# A minibinder against a DUF4913 protein from Trueperella

The target was a DUF4913 domain-containing protein from Trueperella, or possibly one domain of it. Its binding site was largely helical, with aromatic and aliphatic side chains lying among charged ones.

Target sequence: MTQPTPESEEAPQQPELFYANVYDWVEEYLVYFYKRPVVPSRVVWCPQWWKHIEAVVRLEALWRAWEAMRKQDPMTGLAKWMIELCDPTMDRLLDPDGTFKGCTDKHHKARPAGDLHLPFDRAPESAREDSLL

The starting design, a 70-residue minibinder, met this site with two helices.

Starting sequence: SREEEDERMLEILRDRLADNIAETSDALEDMRENGDDDEEERRRLERFLELLMMFYEMAEEELRELRARQ

Computed backbone of the complex, before any changes:
């Protein structure tokens, strides 16, 4: 087992983000950092994850938190991100009944139109007047 | 206590980073031994390894400083 010596870098300060966008972050960091065997009955991931709007939204938030928490809390920010944000987010995304349902480790399966949103009826004005907030 | 929880979270992170470093180093060595010519994958793993090493050194330093205060 070989551990390379970390290279000394003299970047005086980073602009604002370590990665330019969530797509770079997923490809360069997340898929290597958060490794789980893809097993269709327990863990489902889509190689074209960006075709799932829920995944894009959740991973954008996760990546932004990774950028912010590391910088704002150098002592425990990355640890808190991993335990409190990354683990629960990935558990949700990898759920075999979640947004990647029907996808395999080799291809994306488009969802039928009837599965694109939760069903709803418009709430009447009487319900809107009795807001809990 | 808050300091005990911070120490535990740092230990969990450091251990996760150490595992990732070992796995990534092993993957790079396997690619060299097998003559794997996926240059793109090799470069991604090398960049990832450098980042892991940086985070590992930071976590180790924070642990040393936190323990020295106790």
């Amino acid at each position: 087992m070989t551990q390379p010596t970390p290279e000394s870098e003299e970047a005086p300060q980073q602009p604002e983000l370590f990665y330019a966008n969530v797509y770079d972050w997923v490809e360069e960091y997340l898929v290597y950092f958060y490794k789980r065997p893809v097993v269709p009955s327990r863990v489902v991931w889509c190689p074209q994850w960006w075709k799932h709007i829920e995944a894009v939204v959740r991973l954008e938030a996760l990546w932004r938190a990774w950028e912010a928490m590391r910088k704002q809390d150098p002592m425990t920010g990355l640890a808190k991100w991993m335990i409190e944000l990354c683990d629960p987010t990935m558990d949700r995304l990898l759920d075999p009944d979640g947004t990647f349902k029907g996808c395999t480790d080799k291809h994306h399966k488009a969802r039928p139109a009837g599965d694109l949103h939760l069903p709803f009826d418009r709430a009447p004005e009487s319900a809107r007047e009795d807001s809990l907030l | 206590s808050r300091e005990e929880e911070d120490e535990r979270m740092l230990e969990i992170l450091r251990d996760r980073l150490a595992d990732n470093i070992a796995e990534t180093s092993d993957a790079l060595e396997d690619m060299r031994e097998n003559g794997d010519d996926d240059e793109e994958e090799r470069r991604r793993l090398e960049r990832f390894l450098e980042l892991l090493m940086m985070f590992y050194e930071m976590a180790e330093e924070e642990l040393r400083e936190l323990r020295a205060r106790q």

All structures and shifts in binding described here came from computation, not experiment. In each round a variant was compared with the reference, the best design up to that point. Substitutions always refer to the binder.

## Around target Y32 and the interface margins

In round 1, E29→K likely tied with the reference on binding. Neither side chain at this helix 1 position held a steady contact with the target, which may explain why reversing the charge mattered little.

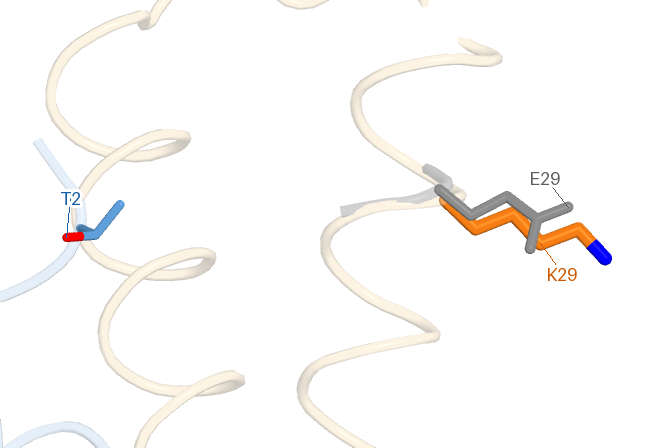
E29→K with target T2, showing the old side chain in gray, the new one in orange and the target in blue. In every panel, a dashed line is a polar contact in that particular model; a bond that most other predictions lack is treated as absent in the text.

Swapping in E41→R in round 2 was predicted to leave a weaker binder. The helix 2 glutamate had rested against target Y32 and hydrogen-bonded to it, whereas arginine, a donor rather than an acceptor, only grazed it.

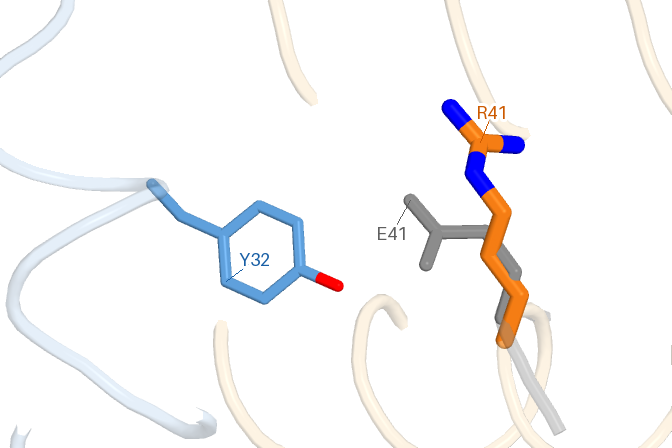
E41→R beside target Y32.

When L51→W was introduced in round 3, the computed verdict was severe impairment. Leucine on helix 2 had nestled among target F18, Y29 and W66. The variant could not be placed reliably on the target, suggesting that this aromatic cluster had no room for an indole.

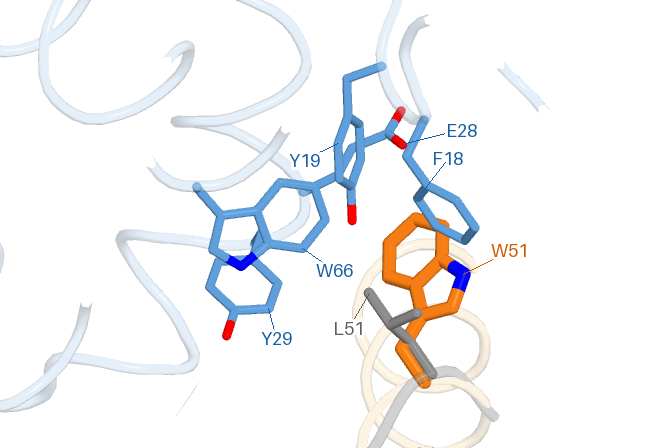
L51→W among target F18, Y29 and W66.

In round 4, there was reason to expect that E41→Q made binding neither stronger nor weaker. Glutamine preserved both the packing and the hydrogen bond with target Y32. Read alongside arginine, this suggested that the position needed a suitable hydrogen-bonding partner more than a negative charge.

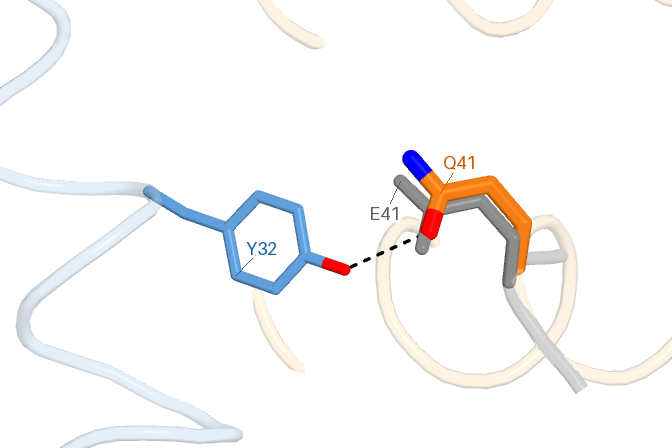
E41→Q beside target Y32.

The E23→I variant of round 5 showed poorer predicted binding. The helix 1 glutamate had only brushed target K35, and isoleucine made no lasting contact. Loss of a loose attraction to the lysine was a possible cause.

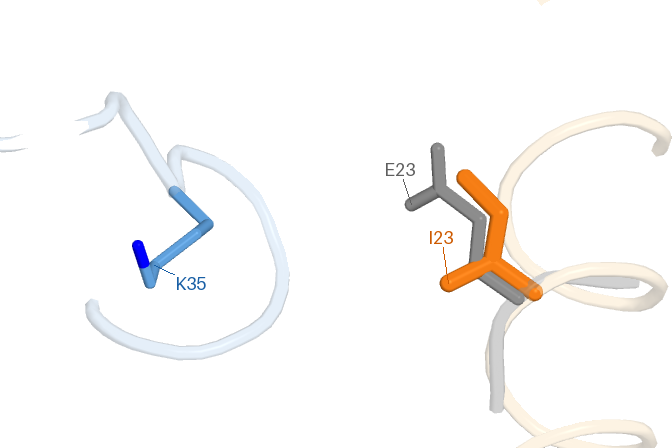
E23→I near target K35.

Against the reference, A22→S with E50→R likely tied on binding in round 6. These positions, one on each helix, had no steady hold on the target before or after.

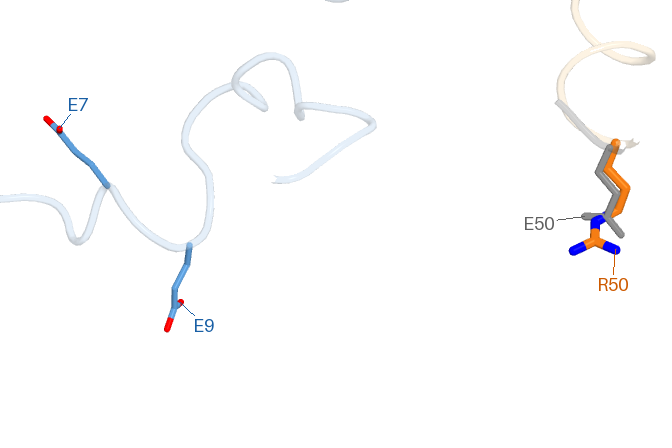
E50→R with target E7 and E9.

## The target's aromatic face

Swapping in R44→K and L51→Y in round 7 was predicted to leave a much weaker binder. Binder R44, on helix 2, had lain against target E28 and Y32, hydrogen-bonding to the latter, while L51 had occupied the aromatic cluster. No dependable bound arrangement emerged, and this round alone could not apportion the blame.

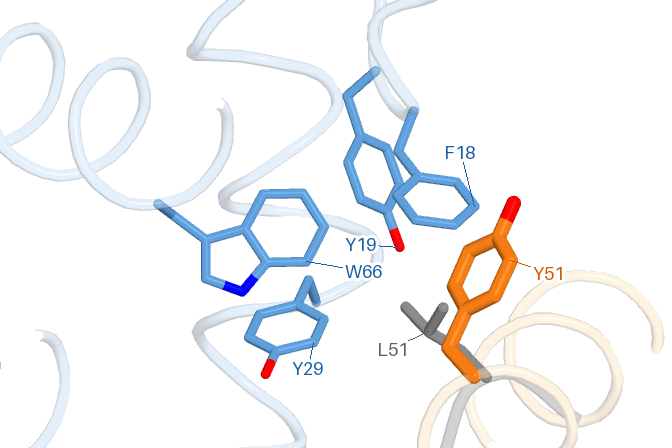
L51→Y among target F18, Y19, Y29 and W66.

With R44→K alone, in round 8, the computed verdict was no change. Lysine still lay against target E28 and Y32, although the hydrogen bond disappeared, as did the salt bridge from binder R47 to target E28. This tolerance pointed to tyrosine at binder position 51 as the main liability in round 7.

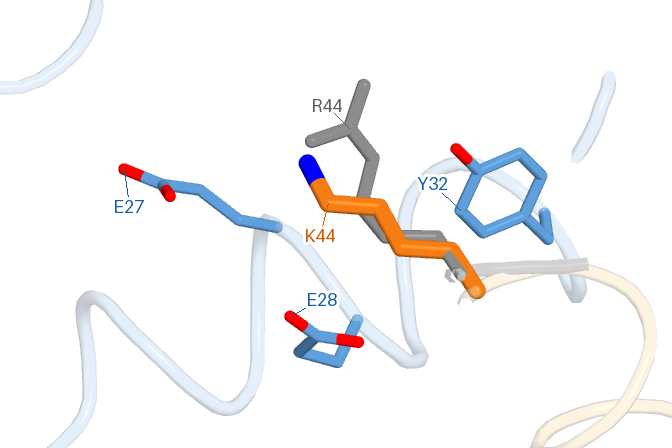
R44→K beside target E27, E28 and Y32.

In round 9, N20→S with L49→M was expected to make binding weaker. Asparagine on helix 1 had skimmed target Y32 and F33, while the shorter serine skimmed only F33. Position 49 made no steady contact either way, and binder D6 lost touch with target M75. These small shifts did not clearly explain the result.

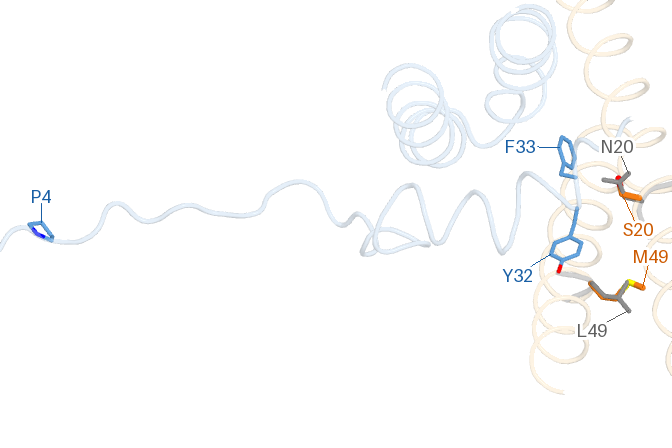
N20→S and L49→M with target P4, Y32 and F33.

The L45→F variant of round 10 showed far poorer predicted binding. Leucine on helix 2 had leaned on target Y32, and with phenylalanine the complex could not be modelled with confidence. The larger, rigid ring may have disrupted a close fit.

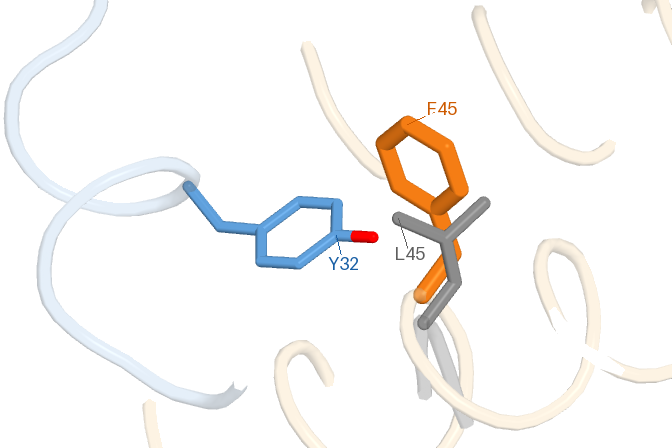
L45→F beside target Y32.

In round 11, F48→Y likely lost on binding against the reference, which was still the starting design. Tyrosine kept this helix 2 position's contacts with target Y29, Y32 and F33 and added a hydrogen bond to the F33 backbone, while binder D6 left target M75. The new bond perhaps failed to repay the cost of accommodating a hydroxyl among the rings.

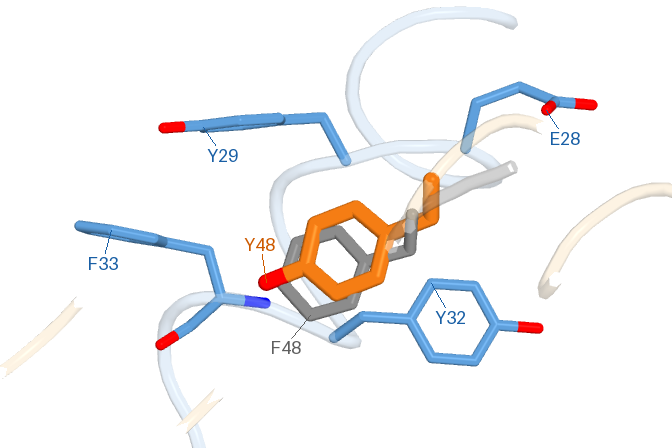
F48→Y among target Y29, Y32 and F33.

## From target R70 and L78 to F33 and M82

Swapping in A27→S and F55→D in round 12 was predicted to give a stronger binder, and the pair entered the reference. Phenylalanine on helix 2 had touched target Y29, W66, R70 and L78. Aspartate gave up the aromatic contacts, stayed against L78 and formed a salt bridge with R70. Binder M9 also gained contact with target E84, and binder E23 with target K35. Because position 27 made no steady contact, charge pairing was the more plausible explanation, but neither substitution was tested alone.

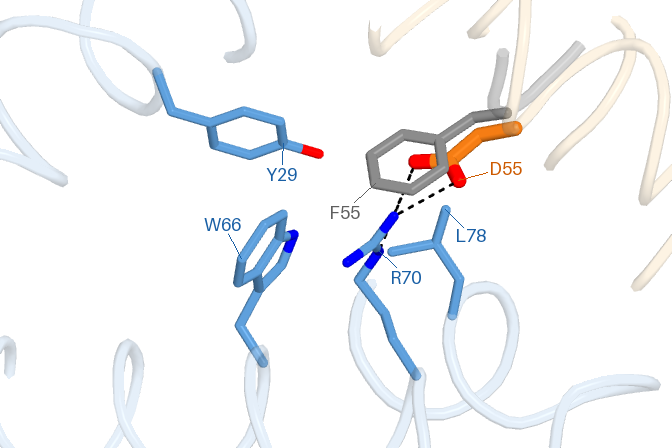
F55→D among target Y29, W66, R70 and L78.

When L52→A was added in round 13, the computed verdict was improvement, and it too was carried forward. The helix 2 leucine had scarcely reached target F33, and alanine had no steady contact. On helix 1, however, L17 now met target F33 and I12 met target M82, while M9 released target A79 and E84. Removing bulk may have let that helix settle differently against the target.

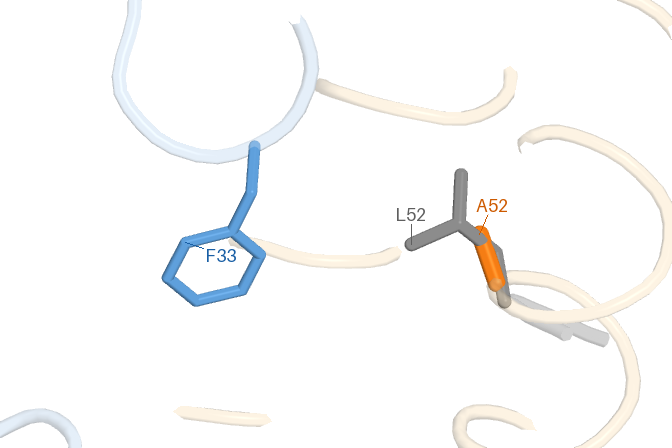
L52→A near target F33.

Against this new reference, L13→A with E62→F likely tied on binding in round 14. Alanine on helix 1 retained target A79 and M82 but lost L78, while phenylalanine on helix 2 kept target M75 and added P74. Binder L17 shifted from target F33 to M82, which binder I12 no longer touched. Lost and gained hydrophobic contacts may have cancelled, or both substitutions may have mattered little.

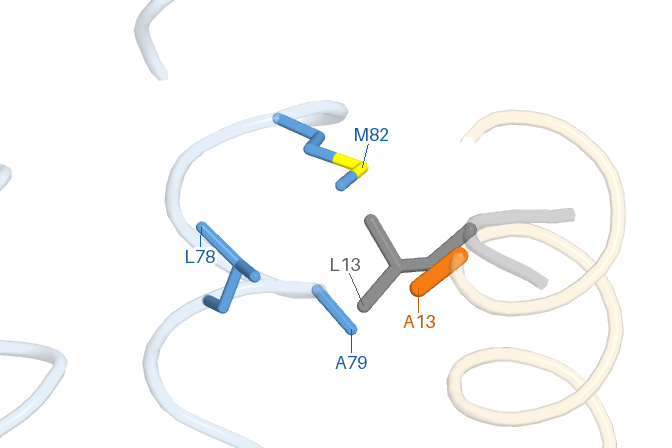
L13→A beside target L78, A79 and M82.

## The surface around target Y19, E28 and Y29

The L51→H variant of round 15 showed poorer predicted binding. Histidine kept leucine's contacts with target F18, Y29 and W66, reached Y19, and hydrogen-bonded to Y19 and R70. Taking a polar ring out of water may have cost more than those bonds returned. As with tryptophan and tyrosine, a flat ring seemed to suit the cluster less than leucine did.

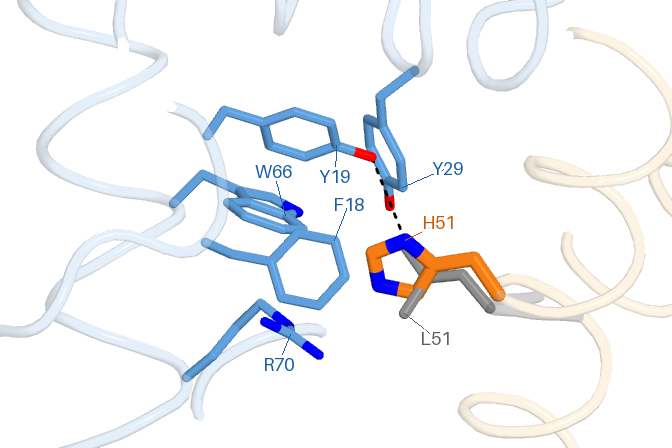
L51→H among target F18, Y19, Y29, W66 and R70.

In round 16, I12→L with F48→W likely lost to the reference on binding. Leucine held target I83 but lost M82. Tryptophan met the same target Y29, Y32 and F33 as phenylalanine had, and binder L13 gained contact with F33. Either looser packing on helix 1 or crowding by the indole could have been responsible.

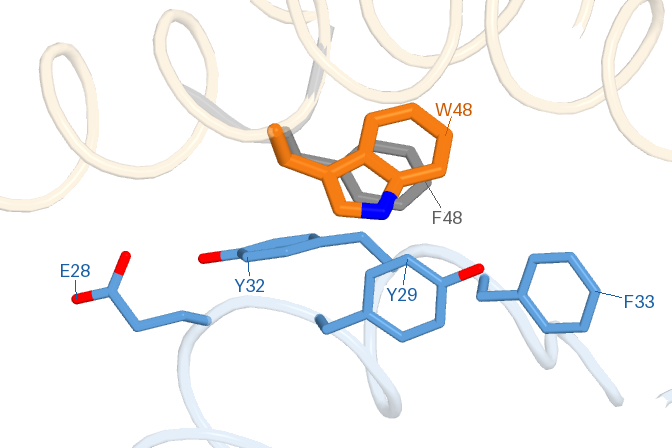
F48→W among target Y29, Y32 and F33.

Swapping in R47→H and M54→W on helix 2 in round 17 was predicted to leave an equally good binder. Histidine traded arginine's salt bridge to target E28 for packing against E28 and Y19 and a hydrogen bond to Y19. Binder R43 took over the bridge, possibly compensating. Position 54 went from brushing target R70 to resting on target T2. Neither substitution was kept.

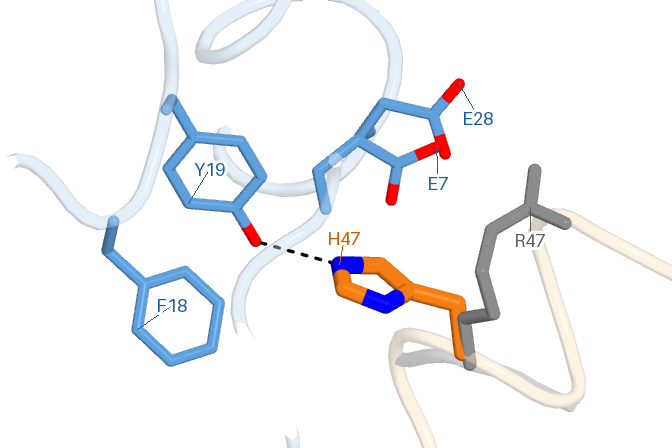
R47→H near target F18, Y19 and E28.

In round 18, there was reason to expect that D6→E with F48→I made binding much weaker. Position 6 on helix 1 exchanged contact with target T76 for a salt bridge to K80. Isoleucine kept target Y29 and Y32 and added E28, but lost F33, as did binder L17 and N20. Binder R44 gained a salt bridge to target E28 but lost its hydrogen bond to Y32. Withdrawal from target F33 plausibly outweighed the new charge pairs, although the substitutions were not separated.

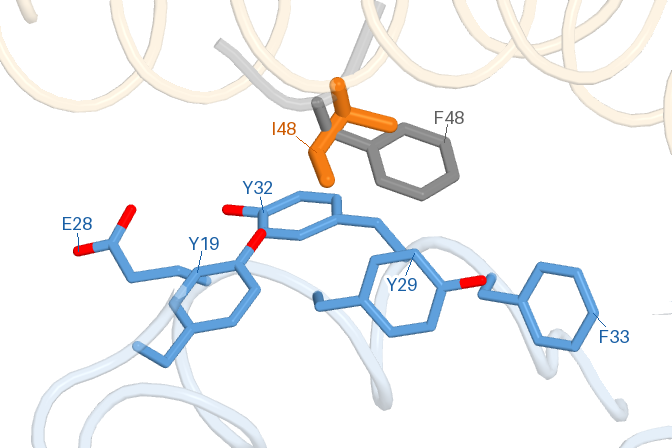
F48→I among target E28, Y29, Y32 and F33.

## The whole interface

The best design was the round 13 reference, carrying A27→S, L52→A and F55→D. Its interface was modelled with confidence, and it was predicted to bind far better than the starting design.

Final sequence: SREEEDERMLEILRDRLADNIAETSDSLEDMRENGDDDEEERRRLERFLELAMMDYEMAEEELRELRARQ

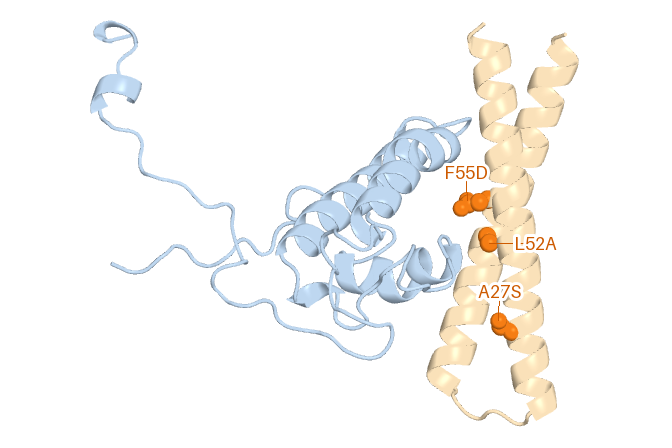
The final complex, with the target pale blue, the binder pale orange and side chains that differ from the start as orange spheres.

The predictions favored closely fitted nonpolar side chains on the target's aromatic face: binder L45 against target Y32, F48 against Y29, Y32 and F33, and L51 against F18, Y29 and W66. On helix 1, binder M9, I12 and L13 covered the target patch from L78 to I83, and L17 reached target F33. A small residue was preferred to leucine at binder position 52.

Around this core, the predictions favored complementary polar groups: glutamate at binder position 23 facing target K35, aspartate at 55 facing target R70 (tested only with S27), and glutamate or glutamine at 41 facing target Y32. Binder N20 hydrogen-bonded to the backbone of target Y32 and F33 in the final model, and position 44 accepted arginine or lysine. The choices to avoid were rings at binder positions 45 and 51, arginine at 41, isoleucine at 23 and probably any departure from phenylalanine at 48. Within the aromatic core, extra hydrogen bonds did not appear to make up for a poorer fit.